Designing a small binder for a bacterial CENP-V/GFA domain protein

A leucine on a helix near the target's C-terminus stood out at this site, with several binder side chains gathered around it. The target was a bacterial CENP-V/GFA domain-containing protein, and the binder an 80-residue helical miniprotein. All structures and binding effects described here were computed, and none was measured.

Target sequence: MTEPNVRTGGCLCGAVRFSVPLDALHFSACHCAMCRRWGGGPMLAVDATAPVTWQGEDAIGRYRSSERAERCFCKHCGTSLFYYSIKKGQTVLNLGAFDDQDDFTMESQIFIDEKPPGYSFANETPTLTAADVYALYAADPS

Starting binder: GKIDYKELSEELMMLNADELLEAIEEAEEEYFEYFDDDNEEVKQQFKRMKERVKKPGVDEKELINVKFLFYLLLKRIFNR

The binder's fourth helix surrounded that leucine, target Leu136, with Leu69, Leu72, Leu73 and Arg76, while its Ile64, Asn65 and Phe68 met the target loop from Pro126 to Leu128. The third helix lay against target Ala135, Ala138 and Ala139 and formed salt bridges to Asp132. Each variant was made from, and compared with, the best design so far, called the incumbent.

Variant 1. From what the model said, histidine in place of Phe68, with lysine in place of Arg76, likely had no effect on binding. Histidine kept the ring's contacts with target Glu107, Ser108, Pro126 and Leu128 and added a hydrogen bond to Ser108. Lysine still touched target Leu136 but lost arginine's salt bridge to Asp140. Gain and loss may have cancelled, or both been small. The starting design remained the incumbent.

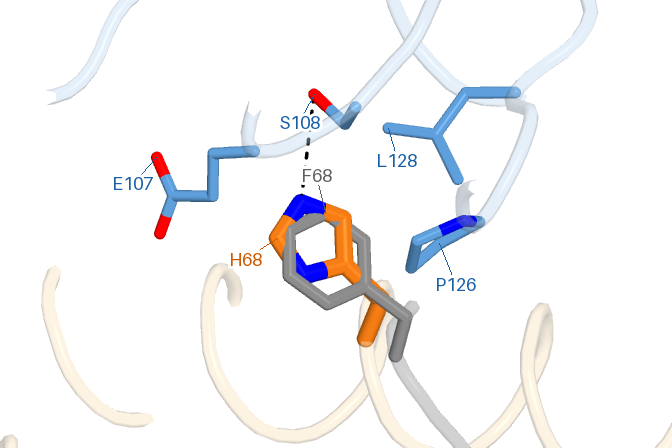
Histidine in place of Phe68 beside target Glu107, Ser108, Pro126 and Leu128, with the old side chain gray, the new one orange and the target's residues blue. These views use one predicted model apiece and draw its polar contacts as dashes; only those that persist from model to model count as bonds in the text.

Variant 2. Tryptophan in place of Leu72 and methionine in place of Leu73 made the binder inferior to the incumbent in predicted binding. Both leucines had rested on target Leu136. Tryptophan still did, but methionine only grazed it. The bulky ring, the looser contact or both could have been responsible.

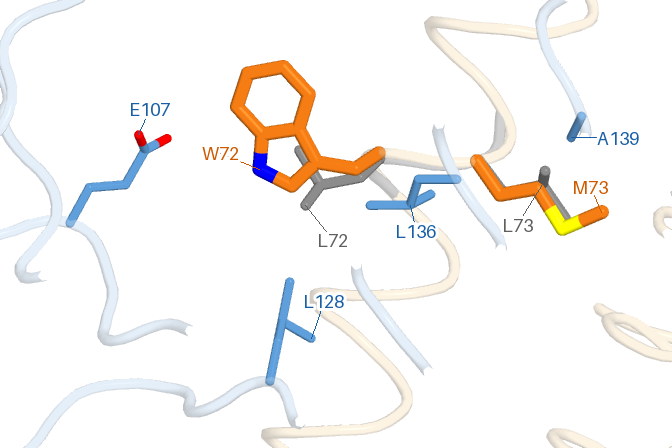
Tryptophan in place of Leu72 and methionine in place of Leu73, near target Leu128, Leu136 and Ala139.

Variant 3. Alanine in place of Phe68 and valine in place of Leu69 were predicted to render the binder less potent than the incumbent. The original pair had shared target Leu128, with Phe68 extending to Pro126 and Leu69 to Asp132 and Leu136. The variant could not be placed reliably on the target, plausibly because the shorter side chains left this largely nonpolar surface uncovered.

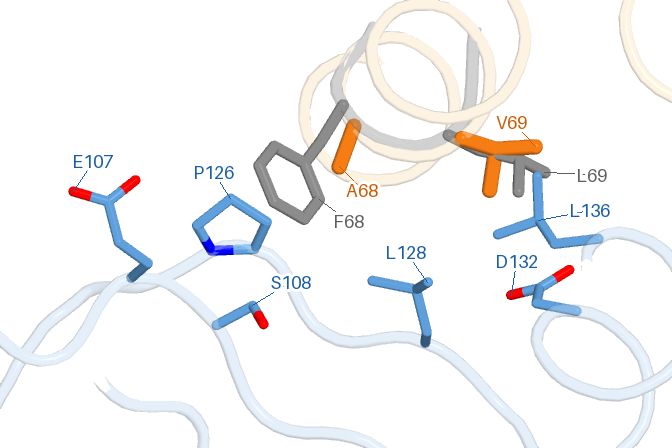
Alanine in place of Phe68 and valine in place of Leu69, near target Pro126, Leu128, Asp132 and Leu136.

Variant 4. With isoleucine in place of Phe68 and phenylalanine in place of Leu73, the computed affinity was lower than the incumbent's. No trustworthy arrangement emerged to show what became of the old contacts with target Pro126, Leu128 and Leu136. Branched isoleucine may have been a poor replacement for a flat ring, although its effect was not isolated.

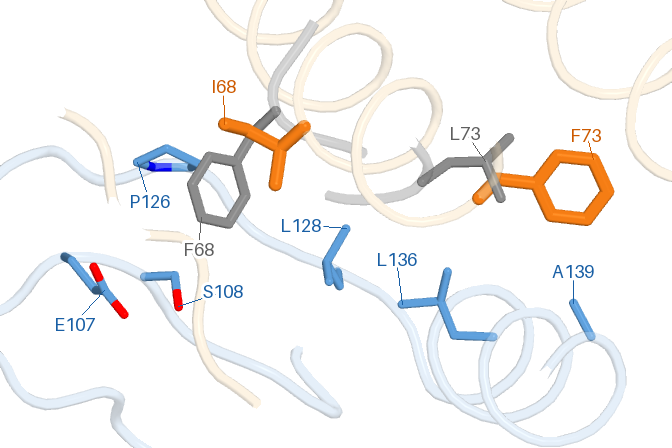
Isoleucine in place of Phe68 and phenylalanine in place of Leu73, near target Pro126, Leu128, Leu136 and Ala139.

Variant 5. According to the model, alanine in place of Glu41 and lysine in place of Glu51 likely left binding unchanged. Alanine touched target Ala138 as glutamate had, suggesting that this contact needed no charge. Position 51 had no lasting contact with the target in either form. Neither substitution was kept.

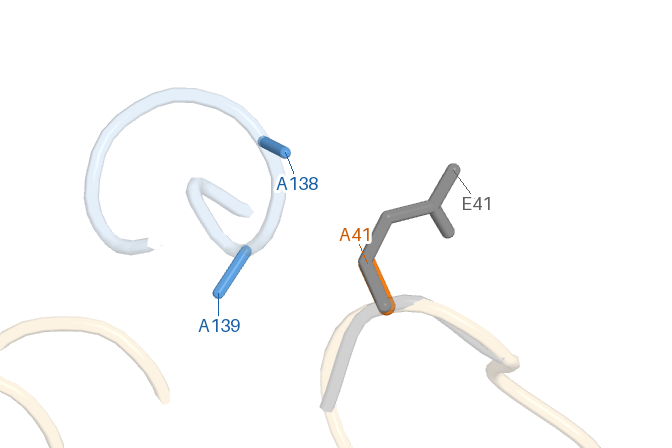
Alanine in place of Glu41, beside target Ala138 and Ala139.

Variant 6. In modelled binding, methionine in place of Glu41 and phenylalanine in place of Arg80 left the binder on par with the incumbent. Methionine preserved the contact with target Ala138, and neither residue at the binder's tip engaged the target consistently. The added hydrophobic surface found no new partner and was not retained.

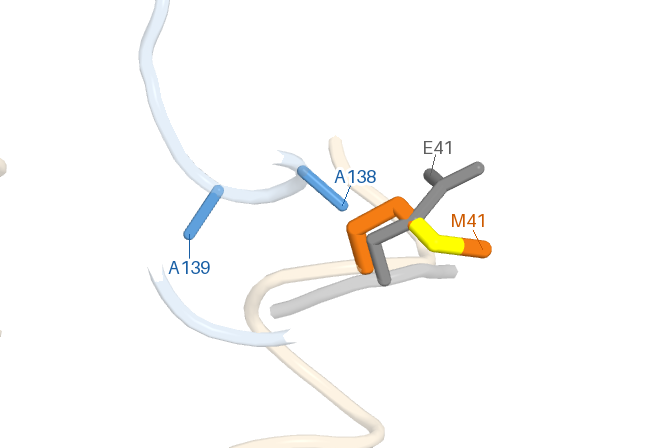
Methionine in place of Glu41, beside target Ala138 and Ala139.

Variant 7. Arginine in place of Leu72 was predicted to make the binder far less potent than the incumbent. Leucine had lain against target Leu136, whereas the arginine variant had no dependable bound position. Bringing a charge to a nonpolar contact means stripping away water, a cost this design apparently could not absorb.

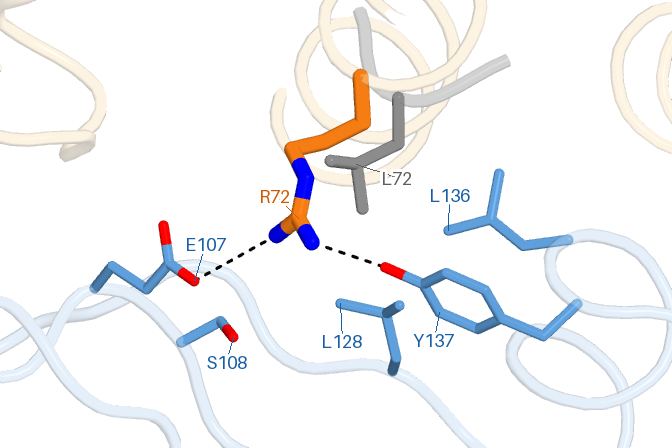
Arginine in place of Leu72, near target Glu107, Leu128, Leu136 and Tyr137.

Variant 8. The expected affinity with lysine in place of Leu69 and valine in place of Arg80 was far below the incumbent's. Leu69 had spanned target Leu128, Asp132 and Leu136, while Arg80 had no regular partner. Burying lysine's charge was therefore the likelier cause, but the substitutions came together and the new geometry was uncertain.

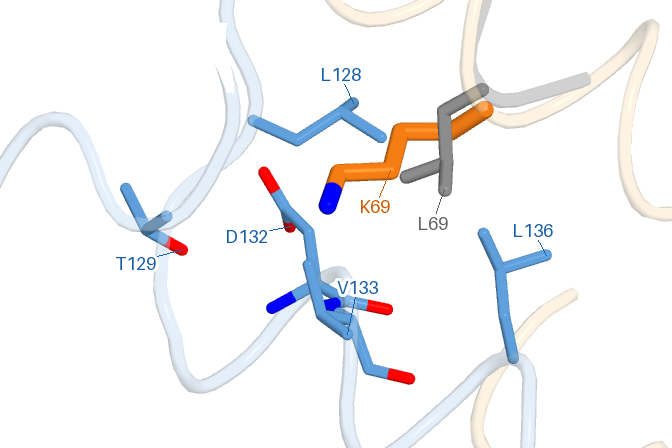
Lysine in place of Leu69, overlaid on the earlier design's pose near target Leu128, Asp132, Val133 and Leu136.

Variant 9. The model indicated that phenylalanine in place of Leu72 likely diminished binding greatly. Leucine's contact with target Leu136 gave way to a complex too uncertain to interpret. Both side chains are hydrophobic, so the difficulty was probably shape: a broad, rigid ring may not have fitted where leucine did.

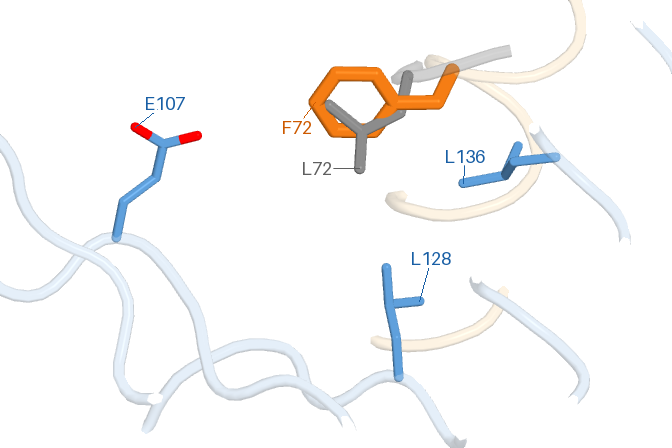
Phenylalanine in place of Leu72, near target Glu107, Leu128 and Leu136.

Variant 10. Phenylalanine in place of Tyr5 put the binder level with the incumbent in predicted binding. This first-helix position made no persistent contact with the target, with or without its hydroxyl group. The starting design was still the incumbent.

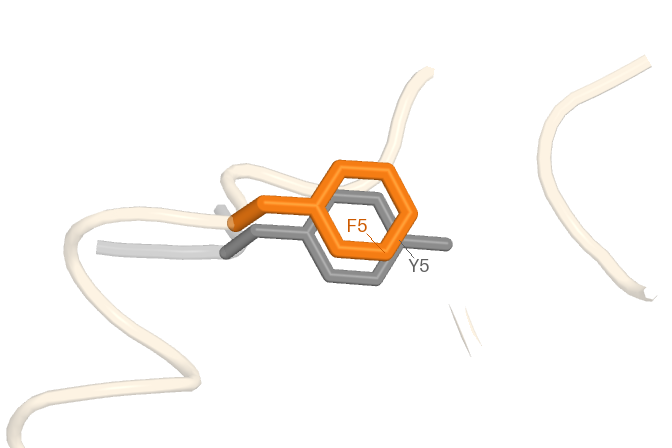
Phenylalanine in place of Tyr5, with no target residue near enough to draw.

Variant 11. Glycine in place of Asn65 and leucine in place of Phe68 rendered the binder far less potent in the predictions. Asn65 had hydrogen-bonded to target Thr127, including its backbone, while Phe68 covered the flanking Pro126 and Leu128. The variant found no convincing placement. Glycine has no side chain to make those bonds and tends to destabilize helices, and leucine lacks a flat face, so either could have loosened the hold on this loop.

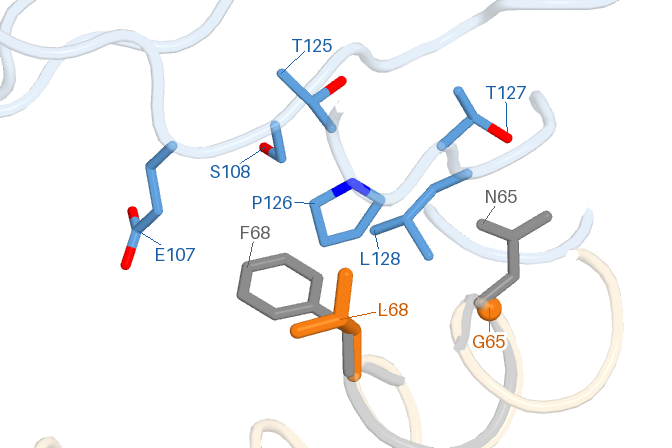
Glycine in place of Asn65 and leucine in place of Phe68, overlaid on the earlier design's pose near target Pro126, Thr127 and Leu128.

Variant 12. With alanine in place of Leu73 and leucine in place of Arg76, the computed affinity seemed the same as the incumbent's. Alanine scarcely reached target Leu136, while the new leucine maintained contact with it. Removing arginine cost the salt bridge to target Asp140 but also took a positive charge away from target Lys88. These effects may have balanced, and the incumbent stayed.

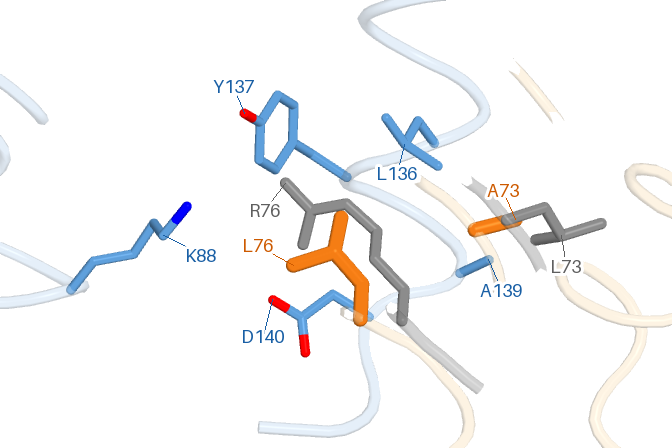
Alanine in place of Leu73 and leucine in place of Arg76, near target Lys88, Leu136 and Asp140.

Variant 13. From what the model said, tyrosine in place of Leu73 likely enhanced binding. Leucine had touched only target Leu136, but the longer aromatic side chain reached Ala139 too, and binder Arg76 also gained contact with that alanine. Fuller coverage of the target helix's nonpolar face was a reasonable explanation. This variant became the incumbent.

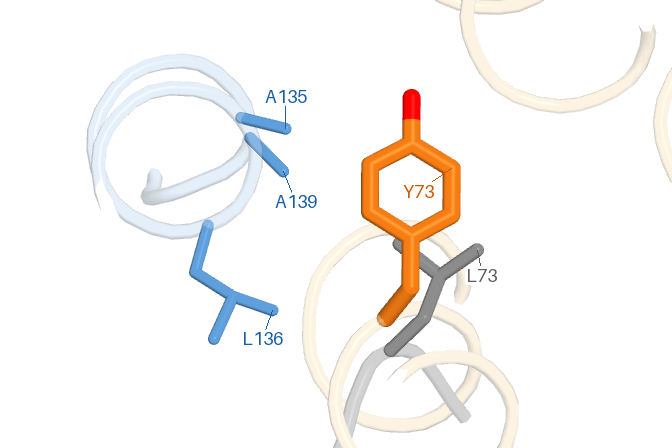
Tyrosine in place of Leu73, beside target Ala135, Leu136 and Ala139.

Variant 14. Lysine in place of Ser9 and isoleucine in place of Arg76 made the binder superior to the incumbent in predicted binding. Serine had lacked a stable partner, whereas lysine formed a salt bridge from the first helix to target Glu107. Isoleucine stayed against target Leu136, Ala139 and Asp140, giving up the Asp140 salt bridge but ending the likely repulsion from Lys88. Either substitution could have supplied the gain, and both were carried forward.

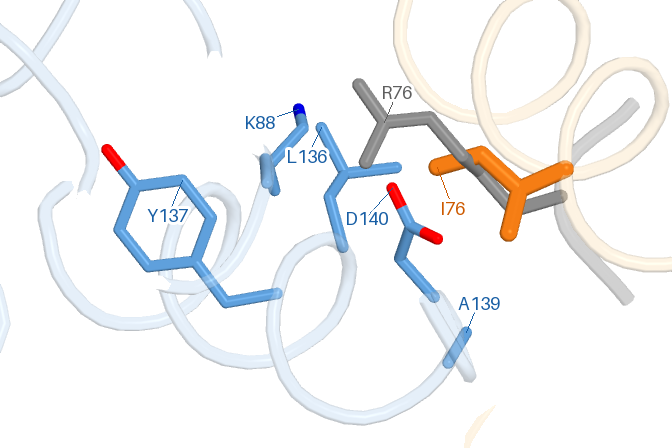
Isoleucine in place of Arg76, near target Lys88, Leu136, Ala139 and Asp140.

Variant 15. Lysine in place of Arg52 and methionine in place of Leu72 were predicted to leave the binder less potent than the incumbent. Lysine preserved the salt bridge to target Asp132, and methionine still met Leu136. The contacts did not explain the loss, and both substitutions were dropped.

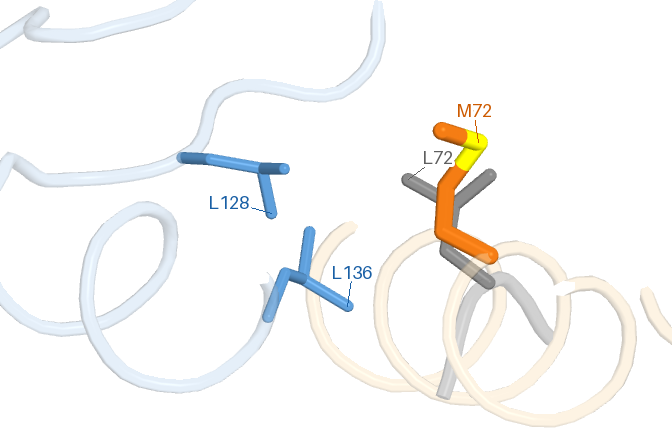
Methionine in place of Leu72, beside target Leu128 and Leu136.

Variant 16. The modelled affinity with valine in place of Glu41 was lower than the incumbent's. Both residues touched target Ala138, so the contacts offered no reason. Alanine and methionine, tolerated here in earlier paired substitutions, both suit helices. Valine branches close to the backbone and may have suited the third helix less well.

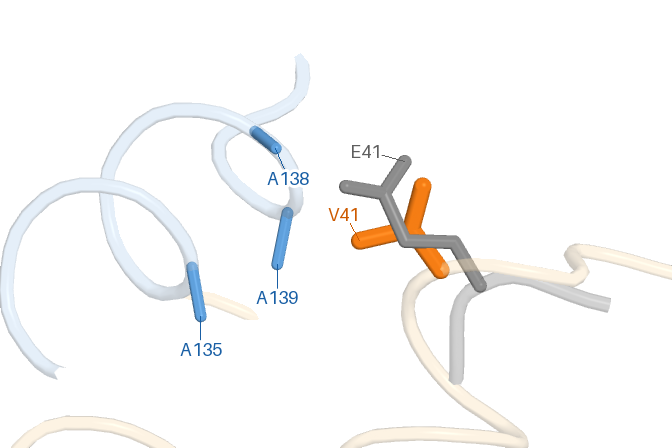
Valine in place of Glu41, near target Ala135, Ala138 and Ala139.

Variant 17. By the model's account, arginine in place of both Ile64 and Leu72 likely had no net effect on binding. Arg64 kept the contact with target Pro126 and added a salt bridge to Glu124, while Arg72 lay against Leu136 as leucine had. Arginine at 72 had been very costly in variant 7, so the new salt bridge, or the substitutions adopted since, may have compensated. The incumbent was unchanged.

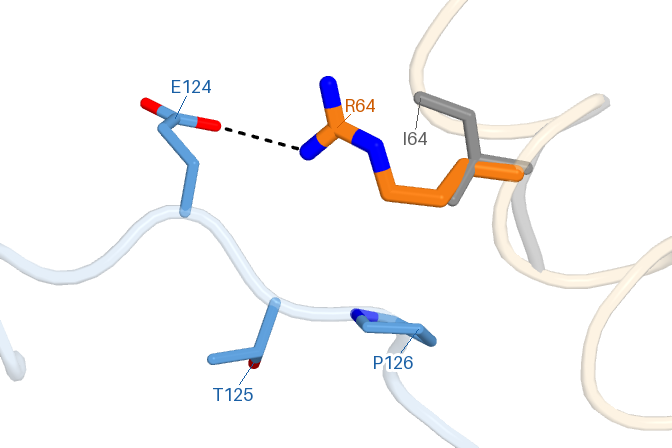
Arginine in place of Ile64, beside target Glu124, Thr125 and Pro126.

Variant 18. In computed binding, serine in place of Gln45 and phenylalanine in place of Tyr73 made the binder superior to the incumbent. Serine only brushed target Ala135, where glutamine had rested. Phenylalanine kept the contacts with target Leu136 and Ala139, while binder Ile76 lost touch with Ala139. The contacts alone did not explain the gain, though a ring without a hydroxyl may have been easier to bury. Both substitutions entered the incumbent.

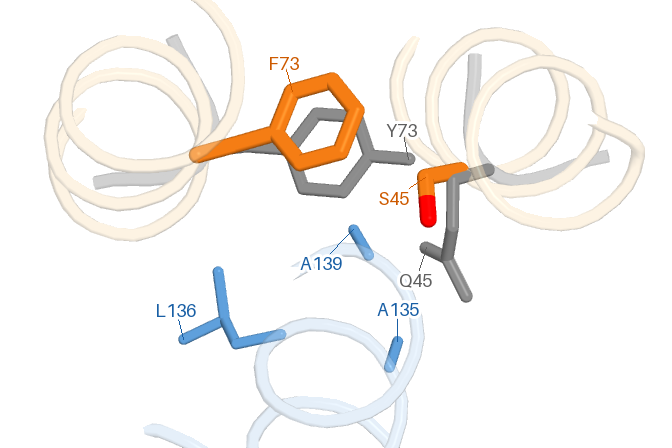
Serine in place of Gln45 and phenylalanine in place of Tyr73, near target Ala135, Leu136 and Ala139.

Variant 19. Glutamate in place of Asp36 and tyrosine in place of Phe73 were predicted to render the binder less potent than the incumbent. Loop position 36 had no sustained target contact in either form. Tyrosine met target Leu136 and Ala139 as phenylalanine had, and binder Ile76 regained Ala139. The result was consistent with a preference for phenylalanine, although the loop substitution could have contributed.

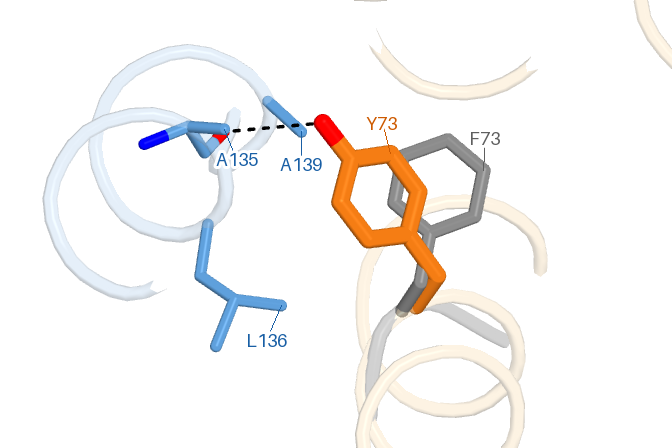
Tyrosine in place of Phe73, near target Ala135, Leu136 and Ala139.

The best design overall was variant 18, predicted to bind far better than the start, with a confidently modelled interface. It carried lysine in place of Ser9, serine in place of Gln45, phenylalanine in place of Leu73 and isoleucine in place of Arg76.

Final binder: GKIDYKELKEELMMLNADELLEAIEEAEEEYFEYFDDDNEEVKQSFKRMKERVKKPGVDEKELINVKFLFYLFLKIIFNR

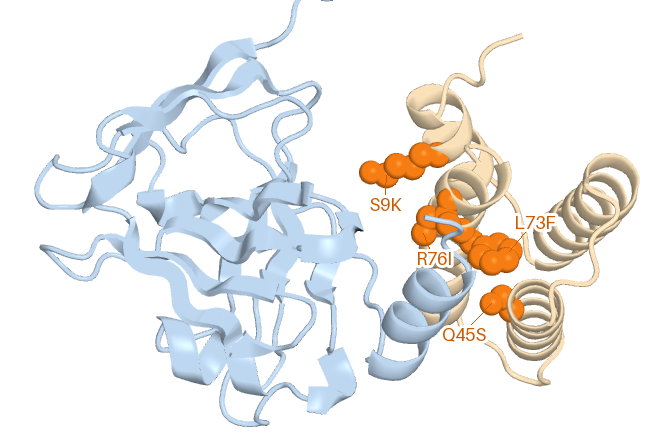
The whole final complex, with the target pale blue, the binder pale orange and the side chains that differ from the start as orange spheres.

The predictions favored a nonpolar face on the binder's fourth helix, fitted around target Leu128, Leu136 and Ala139. That meant leucine at 69 and 72 and an aromatic ring at 73, probably best as phenylalanine. Against the target loop, they favored keeping Asn65 for its hydrogen bonds to Thr127 and a flat ring at 68, although these positions were changed only in paired substitutions. At the edges, lysine at 9 facing target Glu107 was favored together with uncharged isoleucine at 76 near target Lys88, and binder Arg52 remained paired with target Asp132.

The predictions argued against aromatic bulk at 72, small or aliphatic replacements at 68, and valine at 41. Less certainly, they disfavored glycine at 65, valine or lysine at 69, and methionine at 72. Arginine at 72 was tolerated only alongside other changes, so positive charge appeared best placed at the rim, within reach of an acidic target residue.